User: A threonine in a loop of DNA-directed RNA polymerase subunit Rpo5, from Thermococcus kodakarensis, sits in the site this minibinder covers.

The target sequence is: MAAKKEFNIFDHVLVPEHRILSEEEKEELLKKYRIRISQLPQIKASDPAVVALGAKPGDVIEIKRKSPTAGYYYYYRLVVED

The 93-residue starting binder is: GESPYERIMRIMEDYVDGRISEEEAKRRLLEEAKKGIFHDYYEMIDLFFAVVKSGGRVDEKELFELIDEMEFKNIKKAFKSFLRRLLRKLRSQ

Computed backbone of the complex, before any changes:
Amino acid sequence: MAAKKEFNIFDHVLVPEHRILSEEEKEELLKKYRIRISQLPQIKASDPAVVALGAKPGDVIEIKRKSPTAGYYYYYRLVVED
Amino acid sequence: GESPYERIMRIMEDYVDGRISEEEAKRRLLEEAKKGIFHDYYEMIDLFFAVVKSGGRVDEKELFELIDEMEFKNIKKAFKSFLRRLLRKLRSQ
């Protein structure tokens, strides 16, 4: 992890909010970006964040992340089997 | 067609070379990042401004390790090369 204060944007307190998208939200996401679900970045079902959230393979997780430049942004991962 | 990362890199170069303001660079970069589903463009933008604002006073090893953790394999080499050139320029000032 970076020890220098000037380059510490990834060491600031990040409290990423994870939630499982509803089926409707999942479909809206895929339509918005004009993608198929298989094109989403993936996360393993065994990942500690997935386990803690209670998510299962096939679920799409929304993650809110802070950014010094953007304020915040959302990104999405498809839960897949190990 | 030009890939999203190529557009992002050109905007960064325009800013470094003084062709556009910081405000315009931020606006254009965030517009590009919003177009896709991938968060790595936001991370690239954040790292770029961190390097610029520090005047290149960053630990290169830690910087490049953060880049190696990004999901976009095909942009890492180009972005590292760009950042090496930027660091040399900033440190020579």
């Amino acid at each position: 992890m970076a020890a220098k204060k000037e380059f510490n944007i990834f060491d600031h307190v990040l409290v990423p909010e994870h939630r499982i998208l509803s089926e409707e939200e999942k479909e809206e996401l895929l339509k918005k970006y004009r993608i198929r679900i298989s094109q989403l970045p993936q996360i393993k079902a065994s990942d500690p964040a997935v386990v803690a959230l209670g998510a299962k393979p096939g679920d799409v997780i929304e993650i809110k992340r802070k950014s010094p430049t953007a304020g915040y942004y959302y990104y999405y991962r498809l839960v897949v089997e190990d | 067609g030009e890939s999203p990362y190529e557009r992002i890199m050109r905007i960064m170069e325009d800013y470094v070379d003084g062709r556009i303001s910081e405000e315009e660079a931020k606006r254009r970069l965030l517009e590009e990042a919003k177009k896709g589903i991938f968060h790595d463009y936001y991370e690239m933008i954040d790292l770029f401004f961190a390097v610029v604002k520090s005047g290149g006073r960053v630990d290169e090893k830690e910087l490049f390790e953060l880049i190696d953790e990004m999901e976009f394999k095909n942009i890492k080499k180009a972005f590292k090369s760009f950042l090496r050139r930027l660091l040399r320029k900033l440190r020579s000032q």

How do they meet?

Expert: Every structure and binding effect here is computed, not measured. That threonine, target T69, touches binder K26, L30, I45 and F49 and hydrogen-bonds with binder D46. Binder I37 and F38 lie on a hydrophobic patch, while binder E43 and E71 form salt bridges with target R65 and R77. Each trial is compared with the best design so far, called the template.

User: What does I37W+E62L do?

Expert: Binder I37 rests against target L29, Y33, L40 and Y76, while E62 has no lasting contact. Predicted binding is about unchanged. The binder shifts, and its tryptophan meets target Y33, I35 and L40 and hydrogen-bonds to the Q39 backbone, perhaps offsetting the contacts lost. Neither mutation is kept.

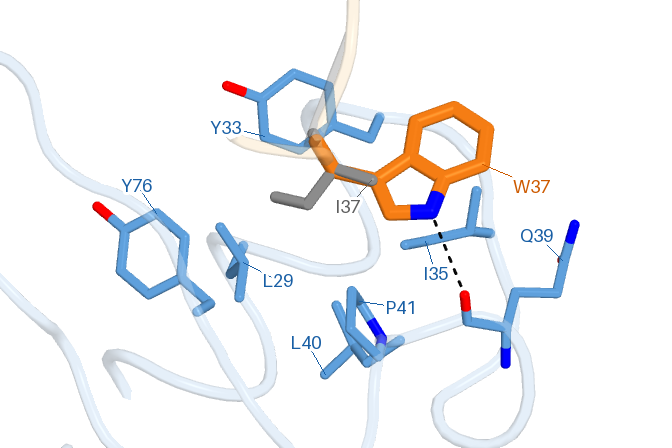
I37W near target Y33, L40 and Y76, with the old side chain gray, the new one orange and target residues blue. Throughout, dashed lines are the polar contacts of just the one model drawn; the text counts only contacts that most of the models share.

User: And K34E+H39M?

Expert: Binder K34 grazes target Y33, and H39 lies against target Y73 and Y75. The pair is disfavored by the calculation. Methionine keeps Y75 but trades Y73 for target R65, where a nonpolar side chain may be a poor neighbor for the charge.

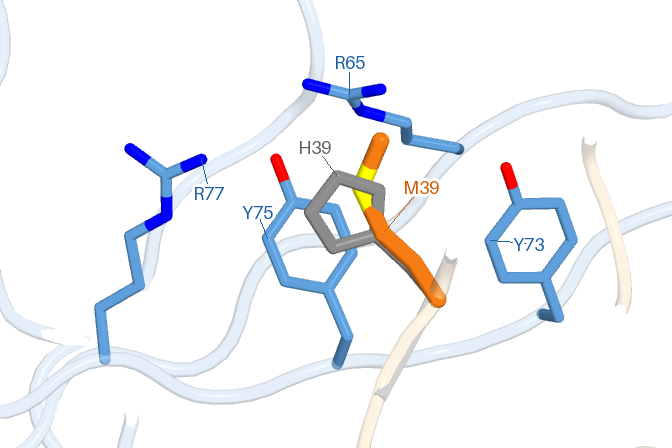
H39M with target R65, Y73, Y75 and R77.

User: How does E43F+F79L+R84K fare?

Expert: Of these binder residues, only E43 steadily engages the target, through R65. The variant underperforms in silico. The pose moves and phenylalanine merely brushes target Y73, so the lost salt bridge is the likeliest cost.

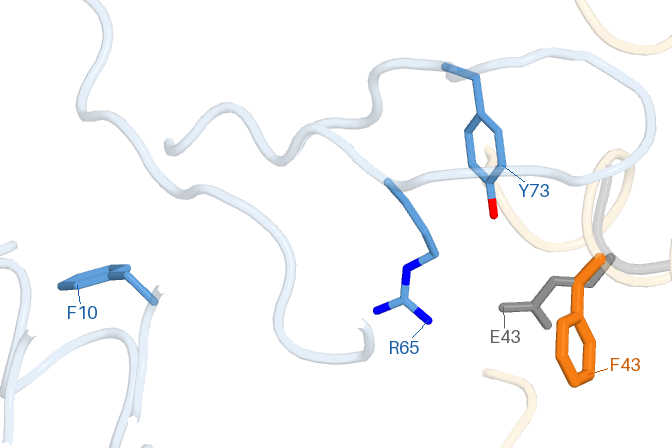
E43F with target F10, R65 and Y73.

User: What about H39D+E62K?

Expert: Binder H39 touches target Y73 and Y75, and E62 has no stable partner. The result is level with the template, which stays. Aspartate loses both tyrosines, but the lysine reaches target F10 and binder F38 spreads onto target Y33, I35 and L40, possibly compensating.

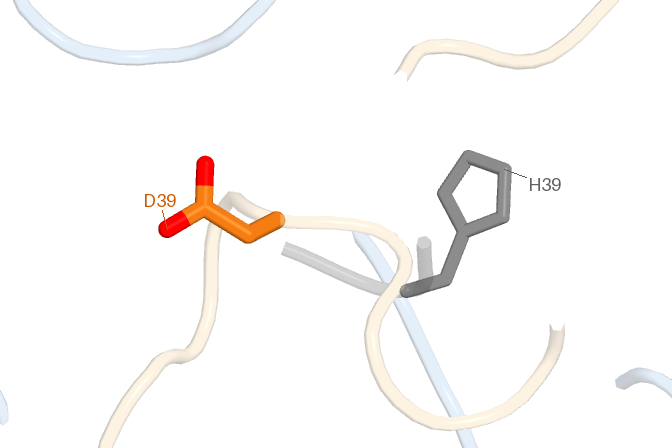
H39D, with the old binder overlaid on the new pose.

User: What happens with L30S+G36M+E71Q?

Expert: Binder L30 covers target T69 and A70, G36 skims target Y33, and E71 pairs with target R77. The combination is predicted to diminish binding. No reliable binding arrangement emerges. Removing a hydrophobic contact and a charge together could explain that, though the effects cannot be separated.

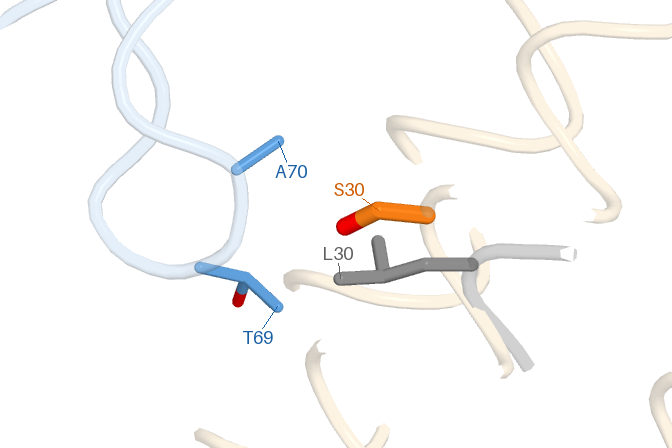
L30S with target T69 and A70.

User: And L30F+E43L?

Expert: Binder L30 sits on target T69 and A70, and E43 bridges to target R65. The calculation disfavors this pair. Phenylalanine retains both loop contacts, whereas the new leucine only grazes target I9, R65 and Y73. Extra packing on target I9 and F10 apparently cannot replace the charge pair.

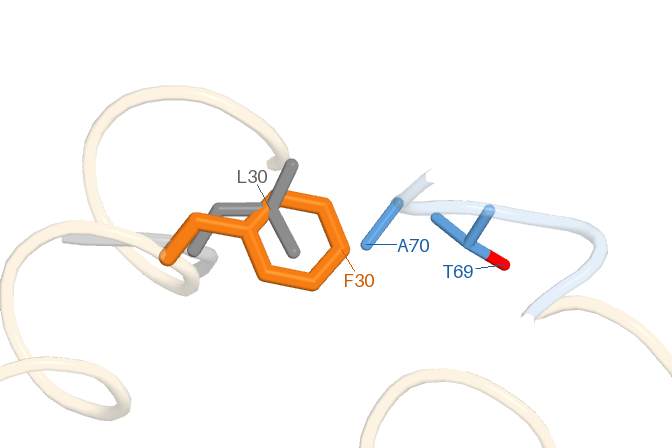
L30F with target T69 and A70.

User: What comes of I37L+H39Y?

Expert: Binder I37 occupies the hydrophobic patch, and H39 meets target Y73 and Y75. This design underperforms in silico. In a shifted pose, the new tyrosine touches target P41 and Y74 through Y76 and hydrogen-bonds to the Y76 backbone. However, leucine reaches only target Y33 and I35, and binder F38 leaves P41, so poorer coverage of the patch may outweigh the gains.

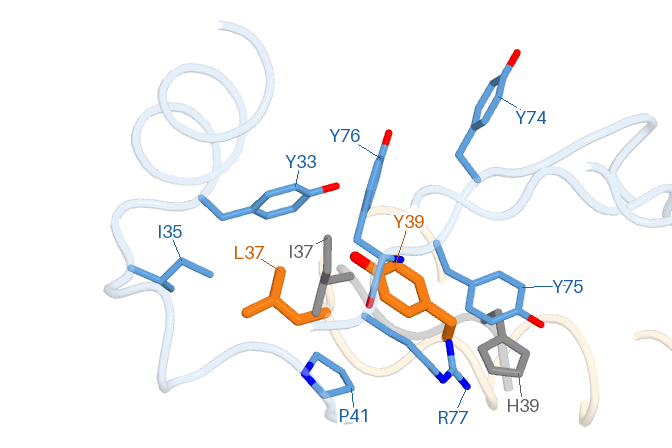
H39Y and I37L with target Y33, I35, P41, Y75 and Y76.

User: How about H39M+Y42F?

Expert: Both binder residues touch target Y73, with H39 also on target Y75 and Y42 on target A70. Binding is predicted to diminish. The binder moves, leaving methionine with only Y75 and phenylalanine with only Y73, while binder I37 loses target Y76. Thinner packing along this strand may be responsible.

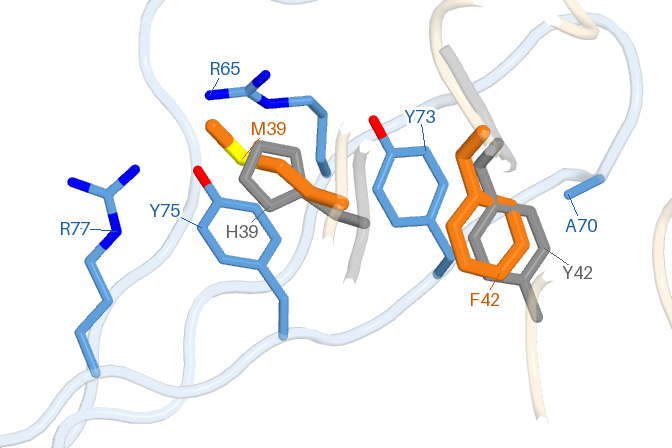
H39M and Y42F with target A70, Y73 and Y75.

User: And H39R+S54K?

Expert: Binder H39 lies on the same tyrosines, and S54 makes no consistent contact. The calculation finds little difference, so the template stands. In an altered pose, arginine keeps both rings and hydrogen-bonds to target Y75, while lysine bonds to the target I9 backbone and pairs with D11. Repulsion from nearby target R65 and R77 may cancel these gains.

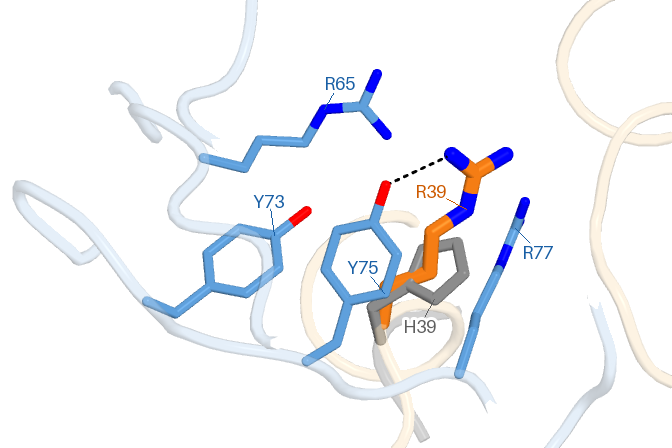
H39R with target R65, Y73, Y75 and R77.

User: What does G36H+E71D do?

Expert: Binder G36 lightly touches target Y33, and E71 pairs with target R77. The variant outperforms the template in silico and replaces it. Histidine still only skims Y33 and aspartate keeps the salt bridge, so the contacts do not explain the gain.

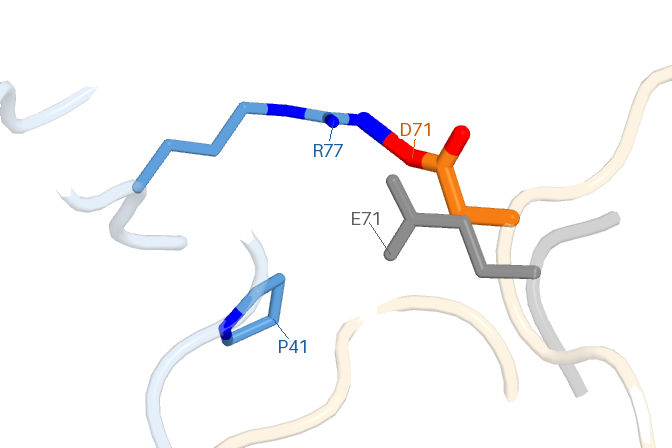
E71D with target P41 and R77.

User: How does Y42V+V58Y+L66I compare?

Expert: Binder Y42 rests on target A70 and Y73, while V58 and L66 have no stable contacts in this template. The trio is disfavored by the calculation. The new tyrosine and isoleucine reach the target's N-terminal segment, but valine loses A70, and binder I37 and F38 release target L40 and P41. Peripheral contacts seem a poor exchange for central ones.

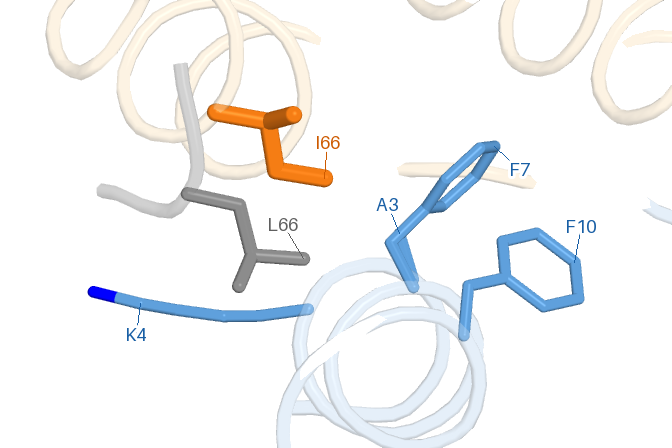
L66I with target A3, K4, F7 and F10.

User: And K26Y+R57K+V58K?

Expert: Binder K26 leans on target T69, and the other two have no regular partners. These mutations are predicted to diminish binding. Tyrosine keeps T69 and adds a hydrogen bond to its backbone, but binder F49 leaves that threonine and binder E43 loses its bridge to target R65, which probably matters more.

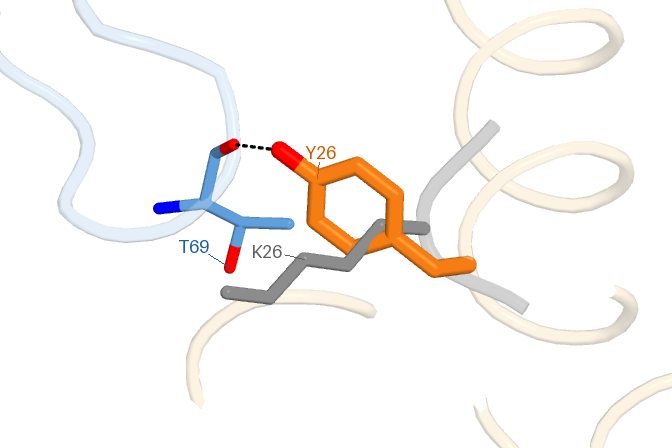
K26Y with target T69.

User: What about H39Q+Y42F?

Expert: Binder H39 contacts target Y73 and Y75, and Y42 contacts target A70 and Y73. The design roughly ties in silico and is not adopted. Glutamine holds only Y75 and binder D71 loses its salt bridge, yet phenylalanine keeps both of tyrosine's partners, suggesting the hydroxyl is dispensable.

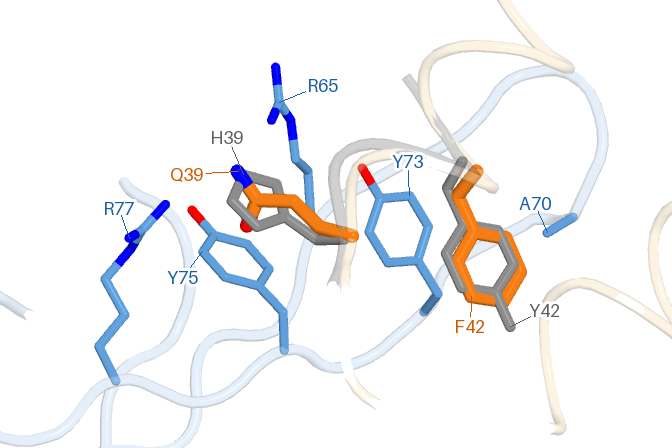
H39Q and Y42F with target A70, Y73 and Y75.

User: What follows from H39W+F49Y?

Expert: Binder H39 sits on target Y73 and Y75, and F49 on target T69. The calculation disfavors the change. Both new rings keep those contacts, and tryptophan adds target R65. Binder D46, however, loses its hydrogen bond to the T69 backbone, so the added bulk may disturb the fit around the loop.

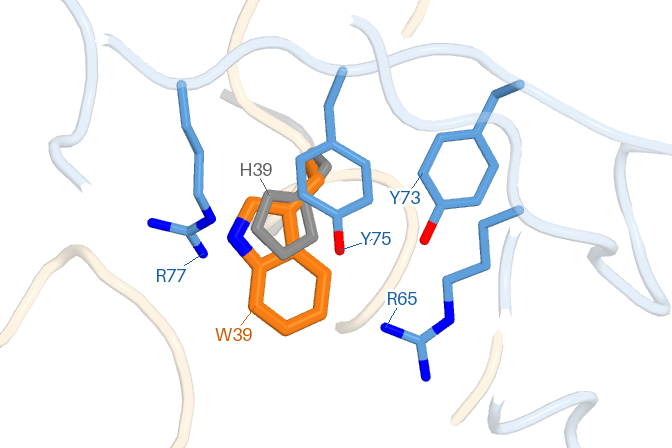
H39W with target R65, Y73, Y75 and R77.

User: And Y42A+E43F+R57S?

Expert: Binder Y42 covers target A70 and Y73, E43 pairs with target R65, and R57 has no firm contact. The variant underperforms by a wide margin in silico. It cannot be placed on the target with confidence, plausibly because aromatic packing and the neighboring salt bridge disappear together.

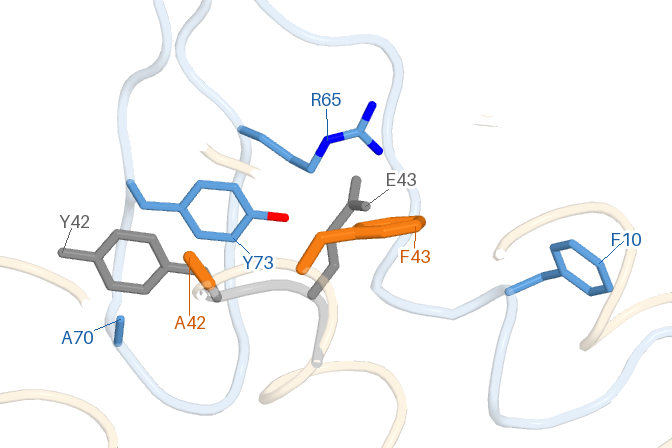
Y42A and E43F with target F10, R65, A70 and Y73.

User: How does I37P+Y42F+D71E fare?

Expert: In the template, binder I37 touches target L29, Y33, I35, L40 and Y76, Y42 touches target A70 and Y73, and D71 pairs with target R77. The set is predicted to boost binding greatly and becomes the template. Proline touches just Y33 and Y76, but its backbone now hydrogen-bonds with that of Y76. Phenylalanine and glutamate keep the existing contacts, and binder E71 and F72 both gain target P41. Proline's rigidity may hold the loop in a shape suited to backbone pairing, although no variant isolates it.

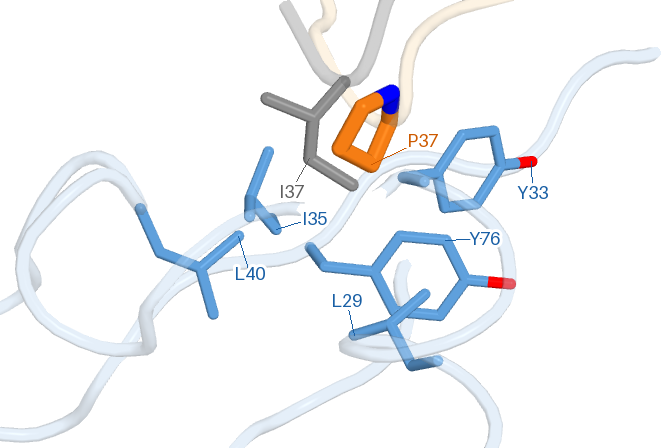
I37P with target L29, Y33, I35, L40 and Y76.

User: What about H39K+F42Y?

Expert: Binder H39 now touches target R65 and Y75 and hydrogen-bonds to Y73, while F42 lies on target A70 and Y73. The pair is slightly favored by the calculation and is carried forward. Lysine lies along Y73 and Y75, and the restored tyrosine keeps the same partners. A flexible chain may suit those rings, but its charge is close to target R65 and R77, and the small gain has no clear explanation.

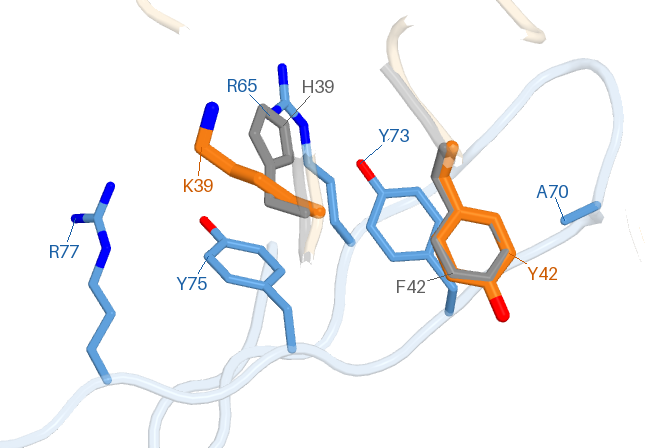
H39K and F42Y with target R65, A70, Y73, Y75 and R77.

User: And K34M+P37W+F38M?

Expert: Binder K34 brushes target Y33, P37 meets target Y33, L40 and Y76, and F38 covers target L40 and P41. The calculation strongly disfavors this set. No dependable pose is found. Replacing both loop residues may undo the shape that supports backbone pairing with Y76.

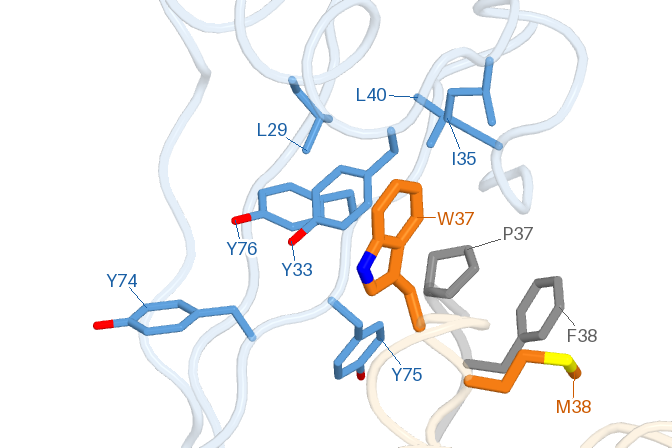
P37W and F38M near target Y33, L40 and Y76, with the old binder overlaid on the new pose.

User: What does K34E+R85K do?

Expert: Binder K34 only grazes target Y33, and R85 has no persistent contact. Predicted binding stays about the same, and the template is retained. Glutamate grazes Y33 too, suggesting that charge matters little at this edge.

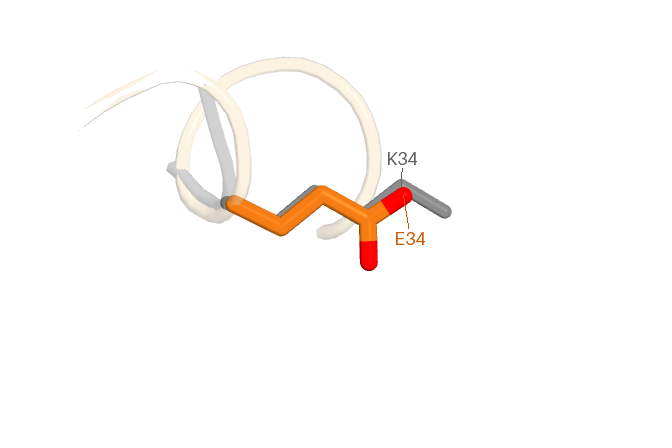
K34E on the binder.

User: Which design is best overall, and what does this target want?

Expert: The best carries G36H+I37P+H39K, with positions 42 and 71 back at their starting residues. It far outperforms the start in silico, and its interface is predicted with confidence.

Its sequence is: GESPYERIMRIMEDYVDGRISEEEAKRRLLEEAKKHPFKDYYEMIDLFFAVVKSGGRVDEKELFELIDEMEFKNIKKAFKSFLRRLLRKLRSQ

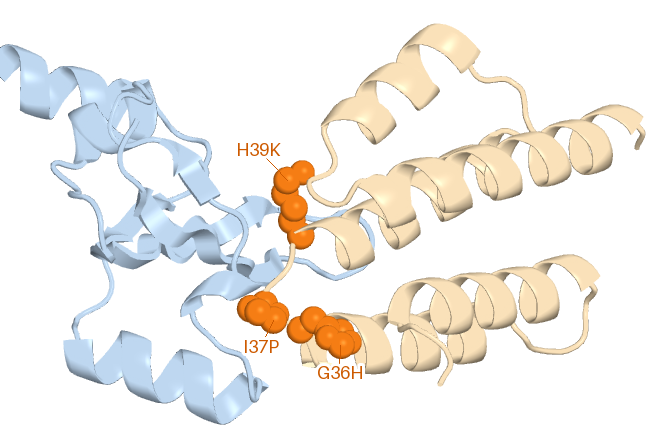
The final complex, with the target pale blue, the binder pale orange and side chains that differ from the start as orange spheres.

The predictions favor surrounding target T69 with binder K26, L30, I45 and F49, while binder D46 supplies hydrogen bonds to target S67 and T69. At the hydrophobic patch, they favor a binder loop with P37 paired to the target Y76 backbone and F38 against target L40 and P41. They also favor an aromatic ring at binder position 42, either tyrosine or phenylalanine, and acidic side chains at 43 and 71 facing target R65 and R77. Binder position 39 accepts several polar or charged residues, with lysine in the best design.

Since the mutations come in groups, the warnings are inferences. The predictions argue against hydrophobic replacements for binder E43, small side chains at 30 or 42, and methionine or large aromatics at 39. They also discourage replacing the P37 and F38 pair, or gaining contacts at the target's N-terminus at the expense of the central interface.